Side chains at the interface of a minibinder and a plant Sm protein

The surface our binder covers is a stretch of beta strands and adjoining loops, where hydrophobic side chains lie among acidic ones. It belongs to the target, an Sm domain-containing protein from flowering plants (Mesangiospermae). Every structure and effect here is computed, and none comes from a measurement.

The target sequence: MSTGGAEKPGSGGGGGGGGSVKTPSDFLKSIRGRPVVVKLNSGVDYRGILACLDGYMNIAMEQTEEYVNGQLKNKYGDAFIRGNNVLYISTSKRTLTDGA

The starting binder, 89 residues long: SLYMKEKMLGYLLKFAKAFYNLNSPEIKKFFIFRALERLETENFSEESKEKLRKFINEAKKFVYKPVSEKDYEELKKYAYEFFKVLLND

This is the structural model for those sequences.
């Protein structure tokens, strides 16, 4: 709920109505090119643009930033993540706040 | 600028590290594609472009096979040779 790292794809609840994703694999394909948070088993977060992935959850990202305990620790640009280190992937939620 | 040149070296070292750490043709192809884009979009001298092409061509040998520790060290040497030339741009 707070940052985008807590959002999970609905495995049994494919969304009311116009749902476009039914499985985690479908979800990942649908979010290529979108901002994501990749949470590692270590607890580290990577935020960036999901560029590609393979069938083993190896991931390439663009504009990648590393966060540890909520603090920005590194900026990597293009980056890779081993699939065995991935705990989950979620979209980065964006709060649209229009100035009044 | 020296900052930009150092960023480019860092990128190639990360590229080599991705090749060493992943046996993933898809991810390896991504890194090759991005390096080729940089050849086209960055304002490199012809000598620097030649060295970057050499790095890319050596890396292409490993898209479909694992990179040994010796191969990884060799890829890093190509990255440093590019950087030496780039410093003279």
């Amino acid at each position: 709920m707070s940052t985008g790292g807590a959002e999970k794809p609905g495995s049994g609840g494919g969304g009311g109505g116009g749902g476009s994703v039914k499985t985690p694999s479908d979800f990942l394909k649908s979010i290529r090119g979108r901002p994501v948070v990749v949470k590692l088993n270590s607890g580290v977060d990577y935020r960036g643009i999901l560029a590609c992935l393979d069938g083993y959850m190896n991931i390439a990202m663009e504009q990648t930033e590393e966060y540890v305990n909520g603090q920005l620790k590194n900026k990597y640009g293009d980056a890779f993540i081993r699939g065995n280190n991935v705990l989950y992937i979620s979209t980065s939620k964006r709060t649209l706040t229009d100035g009044a | 600028s020296l900052y930009m040149k150092e960023k480019m070296l860092g990128y190639l070292l990360k590229f080599a590290k991705a090749f060493y750490n992943l046996n993933s043709p898809e991810i390896k192809k991504f890194f090759i594609f991005r390096a080729l884009e940089r050849l086209e979009t960055e304002n490199f001298s012809e000598e620097s472009k030649e060295k970057l092409r050499k790095f890319i061509n050596e890396a292409k040998k490993f898209v479909y096979k694992p990179v040994s520790e010796k191969d990884y060290e060799e890829l890093k040497k190509y990255a440093y040779e590019f950087f030496k030339v780039l410093l003279n741009d």

The binder's first helix lies along target Tyr76, Asp78 and Phe80. A loop passes target Asn58, Arg82 and Asp54, and the second helix covers the strands around target Cys52, Ala60 and Glu62. Each step makes substitutions in the best design so far, which we call the parent sequence.

We begin with F30I, and predicted affinity decreases. In the second helix, binder Phe30 spreads across target Ala51, Cys52, Ala60, Glu62 and Asp78. With isoleucine, the binder cannot be placed reliably. A shorter, branched side chain probably cannot cover what the flat ring covers, and we keep phenylalanine.

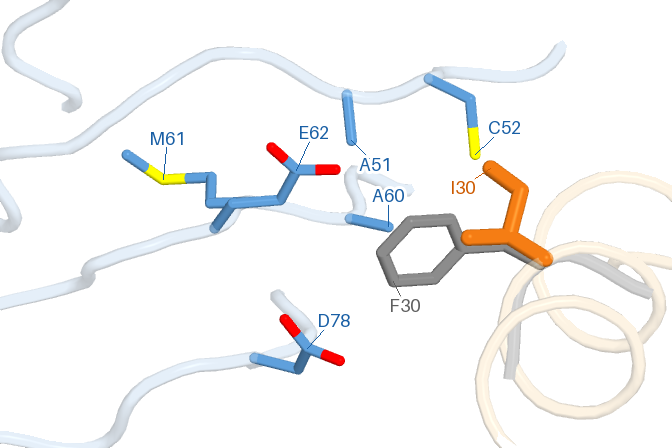
F30I laid onto the parent's pose near target Ala51, Cys52, Ala60 and Glu62, with the old side chain gray, the new one orange and target residues blue. These views use one predicted model apiece and draw its polar contacts as dashes; the description keeps to bonds found in a majority of the models.

Next comes K14R/E26I, and predicted binding is improved. In the first helix, binder Lys14 hydrogen-bonds to the backbone of target Tyr76 and Asp78; arginine keeps the bond to Asp78 and rests against Tyr76. In the second helix, binder Glu26 holds a negative charge beside target Asp54, whereas isoleucine lies against Cys52 and Asp54 without that repulsion. Charge relief is a plausible cause, although either substitution could contribute. Both enter the parent sequence.

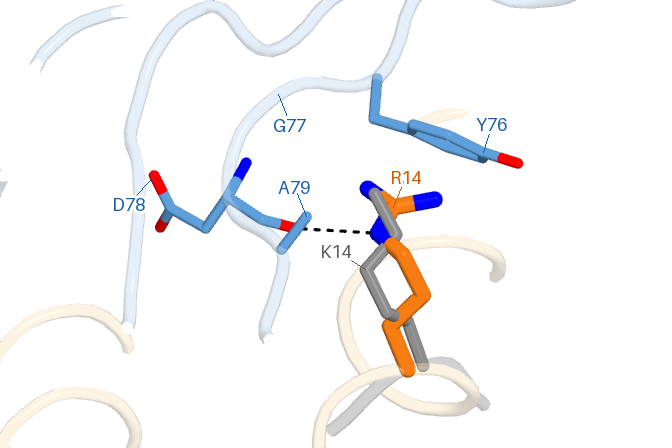
K14R beside target Tyr76, Gly77, Asp78 and Ala79.

A18Y, in the first helix, is expected to hurt. Binder Ala18 sits directly against target Phe80, and the tyrosine variant has no trustworthy bound arrangement. The likely reading is that a space suited to a methyl group has little room for a ring. Alanine stays.

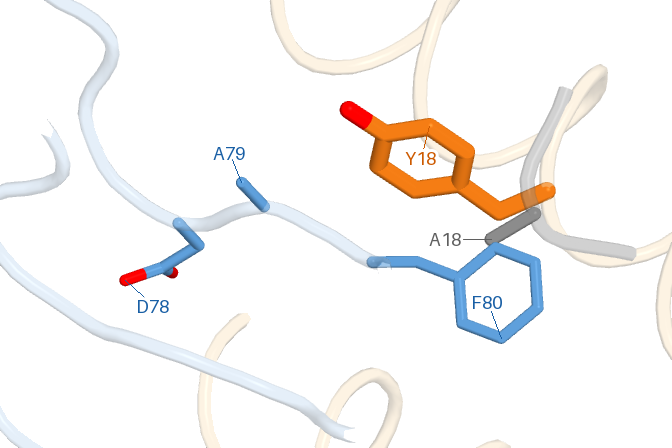
A18Y with target Asp78, Ala79 and Phe80.

With R38E, the modelled interaction gets much weaker. Binder Arg38, in the second helix, forms a salt bridge with target Asp78 in the parent; after the charge reversal, the binder's position is uncertain. Glutamate presumably turns attraction into repulsion, and we leave it behind.

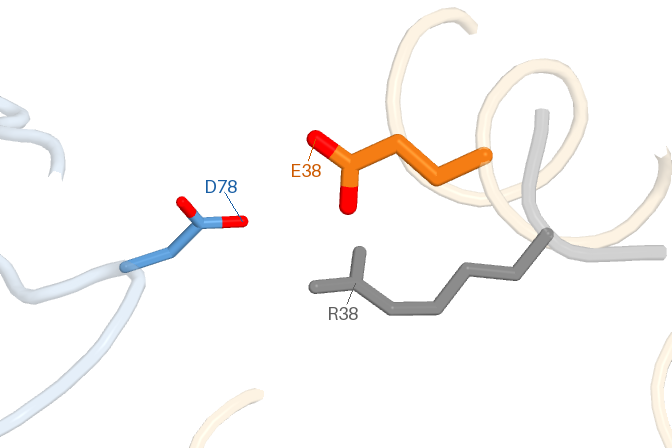
R38E superimposed on the parent's pose, next to target Asp78.

Now take F33R, also in the second helix: predicted affinity increases sharply. Neither the phenylalanine nor the arginine holds a steady contact with the target at this step, although neighbouring binder Arg34 gains one with target Glu62. Trading a hydrophobic ring for a positive charge may suit this acidic neighbourhood, but the contacts do not explain so large a gain. F33R joins the parent sequence.

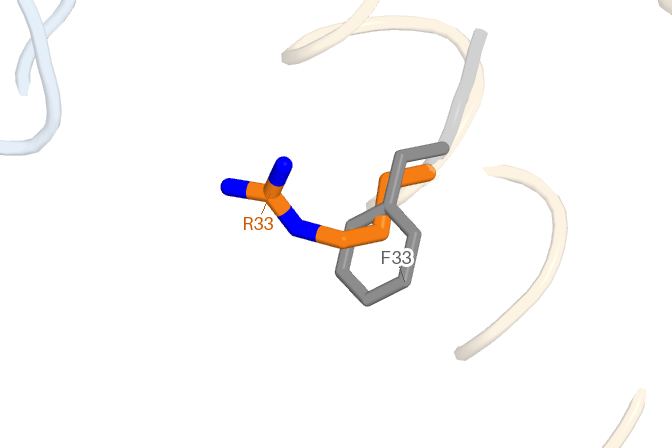
F33R, with no target residue near enough to be drawn.

A18F is predicted to impair binding severely. The ring still meets target Phe80, as alanine does, but binder Lys17 loses Phe80, and binder Arg14 loses both its contact with Tyr76 and its bond to the Asp78 backbone. A new salt bridge from binder Arg34 to target Glu62 does not compensate. As with tyrosine, bulk seems to be the trouble, perhaps levering the first helix away, so the parent stands.

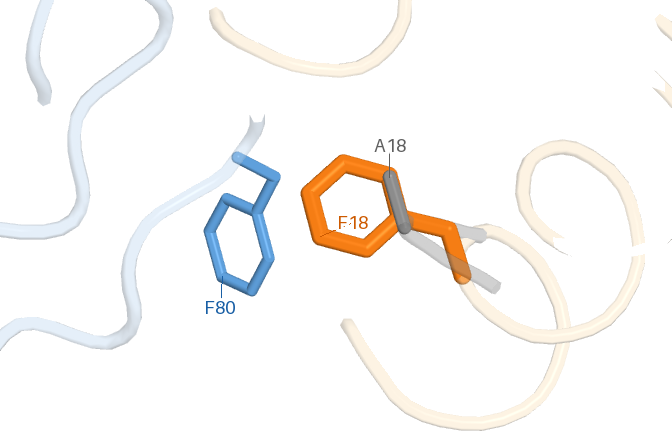
A18F against target Phe80.

When we try F30V, predicted binding is greatly reduced. The parent's broad ring contact around target Cys52 and Ala60 gives way to a complex that cannot be modelled with confidence. Valine, like isoleucine, is hydrophobic and branched, which suggests that greasiness without the ring's reach is insufficient. We retain binder Phe30.

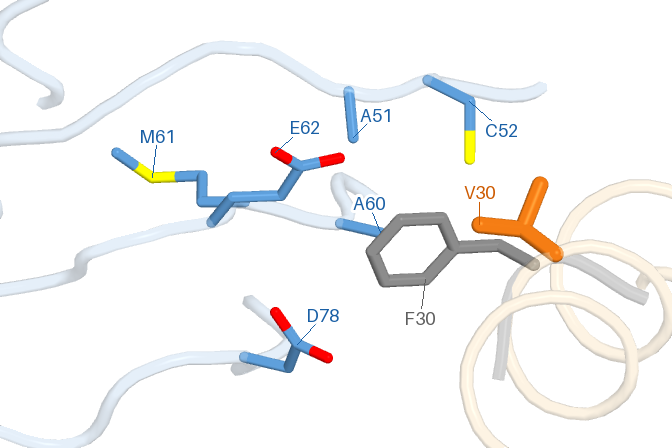
F30V laid onto the parent's pose among target Ala51, Cys52, Ala60, Glu62 and Asp78.

In the connecting loop, S24M makes the modelled interaction far weaker. Binder Ser24 hydrogen-bonds to target Asp54, while the methionine variant finds no dependable placement. Methionine lacks the hydroxyl and needs more room, and either could matter. Serine remains.

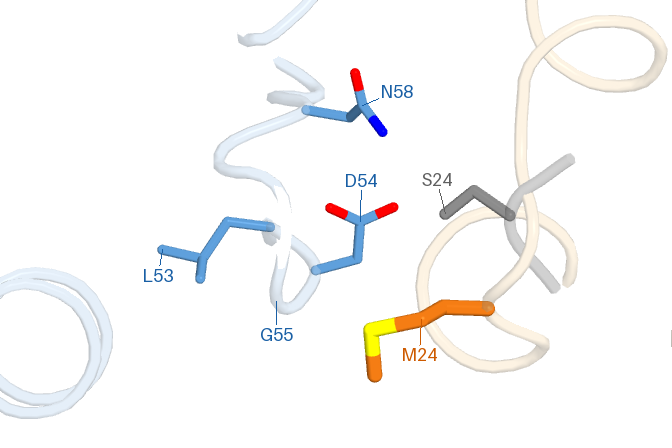
S24M near target Leu53, Asp54, Gly55 and Asn58.

For I26W, predicted affinity decreases steeply. Binder Ile26 fits against target Cys52 and Asp54, but tryptophan only grazes Arg32, Cys52 and Leu53 of the target, and binder Ile27 loses its own contact with Cys52. The indole appears too large to settle here and is not carried forward.

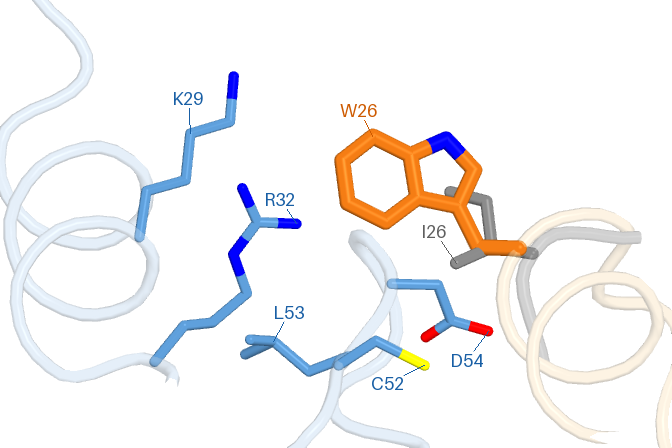
I26W with target Lys29, Arg32, Cys52, Leu53 and Asp54.

The pair A18I/L22I is expected to hurt. Both positions still touch target Phe80, but loop residue 22 gives up Asn58 and Arg82. Elsewhere in the binder, Arg14 loses its bond to the target Asp78 backbone, Lys17 leaves Phe80, and Ile27 exchanges Cys52 for Phe80. The first-helix losses resemble those with A18F, though we cannot divide the blame between these substitutions. Neither is kept.

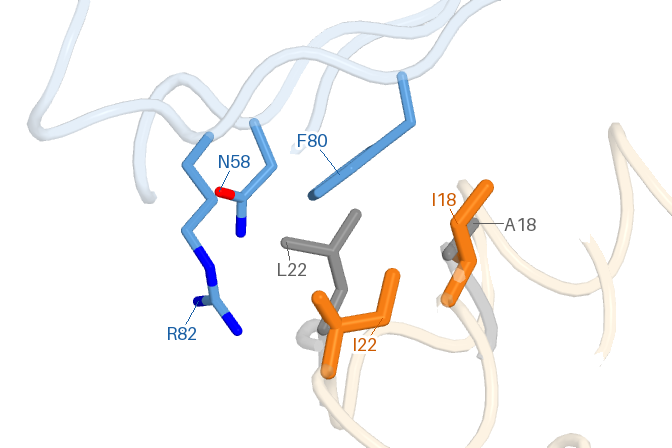
A18I/L22I around target Asn58, Phe80 and Arg82.

With N21Y/R38H, predicted binding is essentially unchanged. Binder Asn21, at the end of the first helix, lies against target Phe80 in the current parent, and tyrosine merely brushes Arg82. Binder Arg38 here only skims target Asp78, and histidine makes no lasting contact. Unless the two effects cancel, losing this arginine seems much less costly than putting an acid in its place. The parent sequence stays as it is.

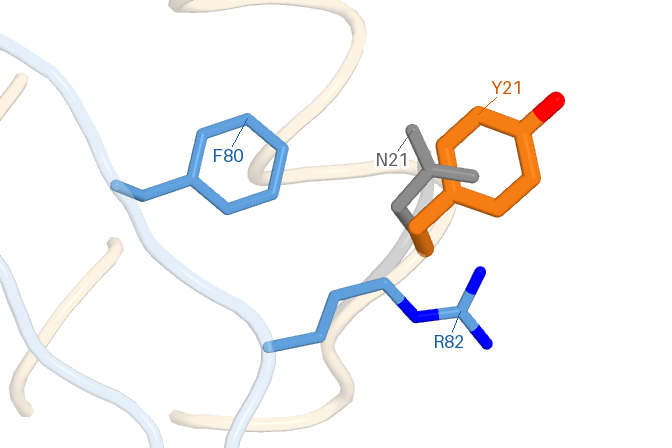
N21Y beside target Phe80 and Arg82.

I26E/R34K is predicted to impair binding. Glutamate gives up the isoleucine's packing and returns a negative charge to the vicinity of target Asp54. In the second helix, binder Lys34 touches target Glu62 and Asp78 as arginine does, but its salt bridge goes to Glu62 instead of Asp78. Renewed repulsion, the shifted bridge or both may be responsible, and we drop the pair.

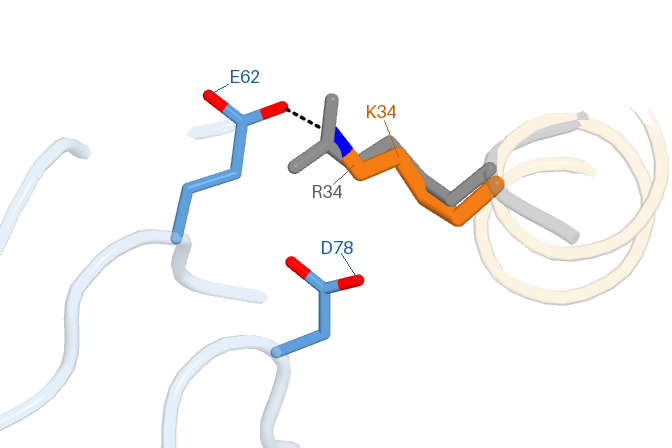
R34K with target Glu62 and Asp78.

Turning to F31L, we find that the modelled interaction gets much weaker. From the second helix, binder Phe31 reaches target Asp78, Ala79 and Phe80; with leucine, no convincing complex emerges. An aromatic ring probably fills the space beside Phe80 in a way leucine cannot, so phenylalanine keeps its place.

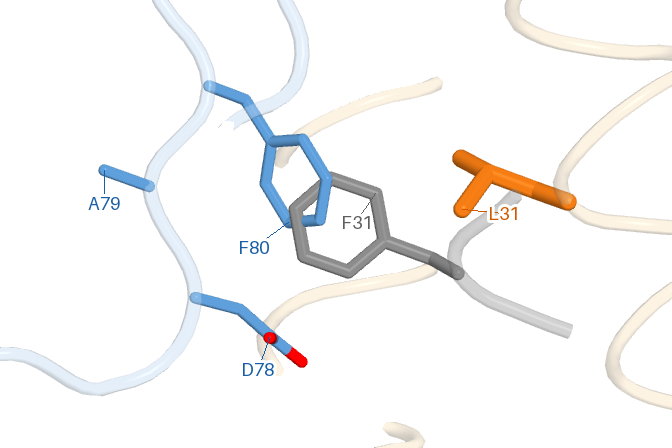
F31L next to target Asp78, Ala79 and Phe80.

I27L exchanges one isomer for another, and predicted affinity decreases markedly. Binder Ile27 nestles against target Cys52, Asn58, Ile59 and Ala60. Leucine keeps all of these and adds Leu53 and Asp54, so the contacts do not account for the loss. The position of the branch may matter to the fit. We stay with isoleucine.

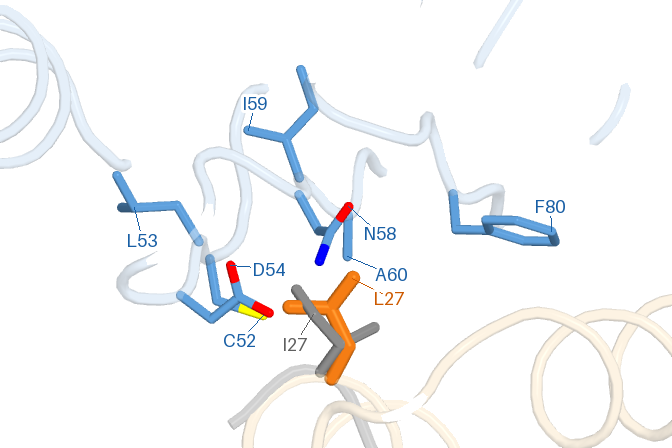
I27L among target Cys52, Leu53, Asp54, Asn58, Ile59 and Ala60.

After I26D, predicted binding is reduced. Where isoleucine leans on target Cys52 and Asp54, aspartate hardly reaches Cys52. This single substitution supports the inference that a medium-sized hydrophobic residue suits the spot beside Asp54 better than an acid does. Binder Ile26 is retained.

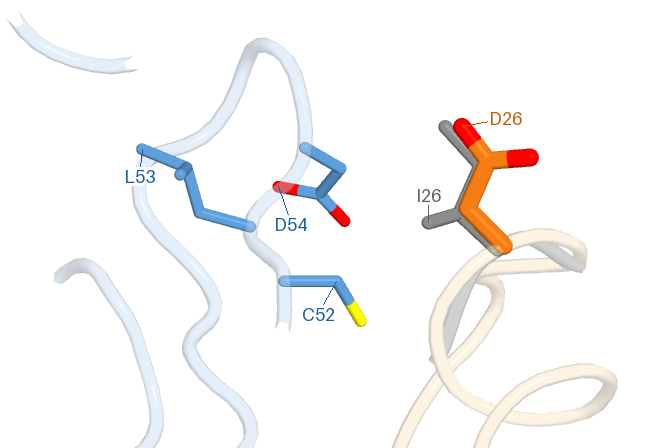
I26D near target Cys52, Leu53 and Asp54.

In the first helix, Y11F is predicted to improve binding. Either ring lies against target Asp78, and the only contact change is that binder Phe31 no longer touches that aspartate. The tyrosine hydroxyl appears dispensable, though the contacts leave the gain unexplained. Phe11 becomes part of the parent sequence.

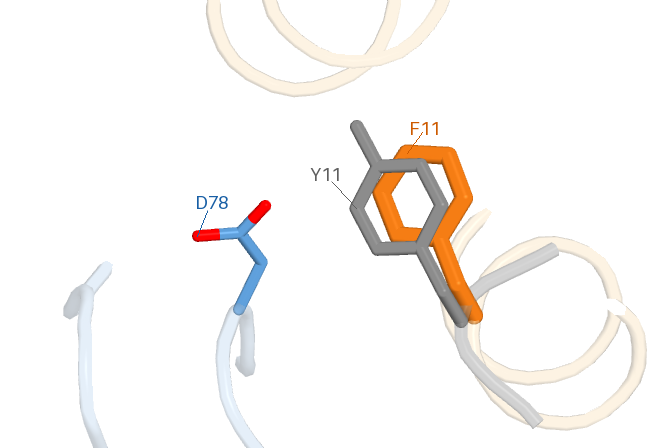
Y11F beside target Asp78.

R14W/R34H is expected to hurt a great deal. Binder Arg14 hydrogen-bonds to the backbone of target Tyr76 and Asp78 and lies along Tyr76 and Ala79. Binder Arg34 touches target Glu62 and forms a salt bridge with Asp78. With both replaced, the binding mode is unresolved. The rings probably cannot reproduce arginine's flexible reach and charge, but their separate effects are unknown, and we keep both arginines.

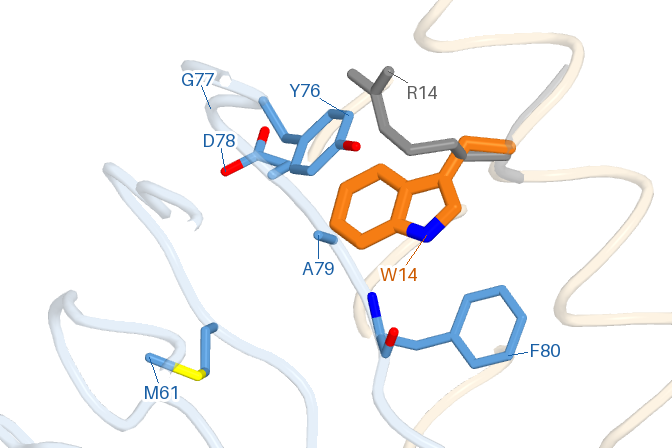
R14W superimposed on the parent's pose, near target Tyr76, Asp78, Ala79 and Phe80.

The best design overall carries Y11F/K14R/E26I/F33R. Its predicted binding is greatly improved over the start, and its interface is modelled with confidence. In this complex, binder Arg33 does form a salt bridge with target Glu62, a possible reason for its benefit, and binder Lys7 hydrogen-bonds to the backbone of target Lys75.

Its sequence: SLYMKEKMLGFLLRFAKAFYNLNSPIIKKFFIRRALERLETENFSEESKEKLRKFINEAKKFVYKPVSEKDYEELKKYAYEFFKVLLND

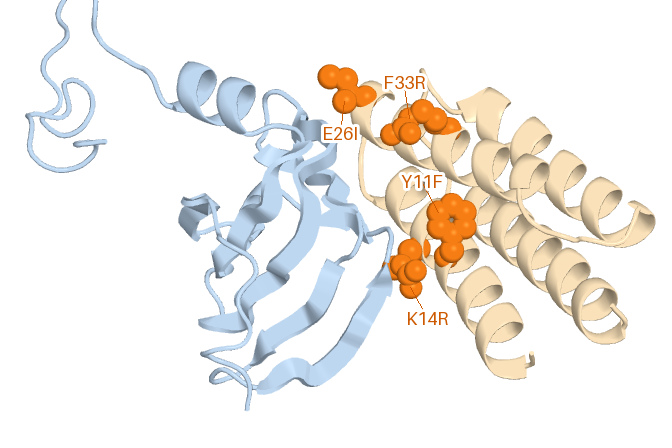
The whole final complex, with the target pale blue, the binder pale orange and side chains that differ from the start as orange spheres.

So what does this target want? The predictions favor a closely fitted hydrophobic centre, with binder Ile27 and Phe30 over target Cys52 and Ala60, and binder Phe31, Leu22 and a small Ala18 around target Phe80. Beside target Asp54, they favor a hydrogen-bonding serine at binder position 24 and isoleucine at 26. Toward target Glu62 and Asp78, the preferred binder presents arginines at 33, 34 and, less strictly, 38, with phenylalanine at 11 and Arg14 reaching the target backbone, although the arginines at 14 and 34 are tested only in paired substitutions. The predictions argue against bulk at binder positions 18, 24 and 26, acids at 26 and 38, aliphatic replacements for the rings at 30 and 31, and even the small change to leucine at 27.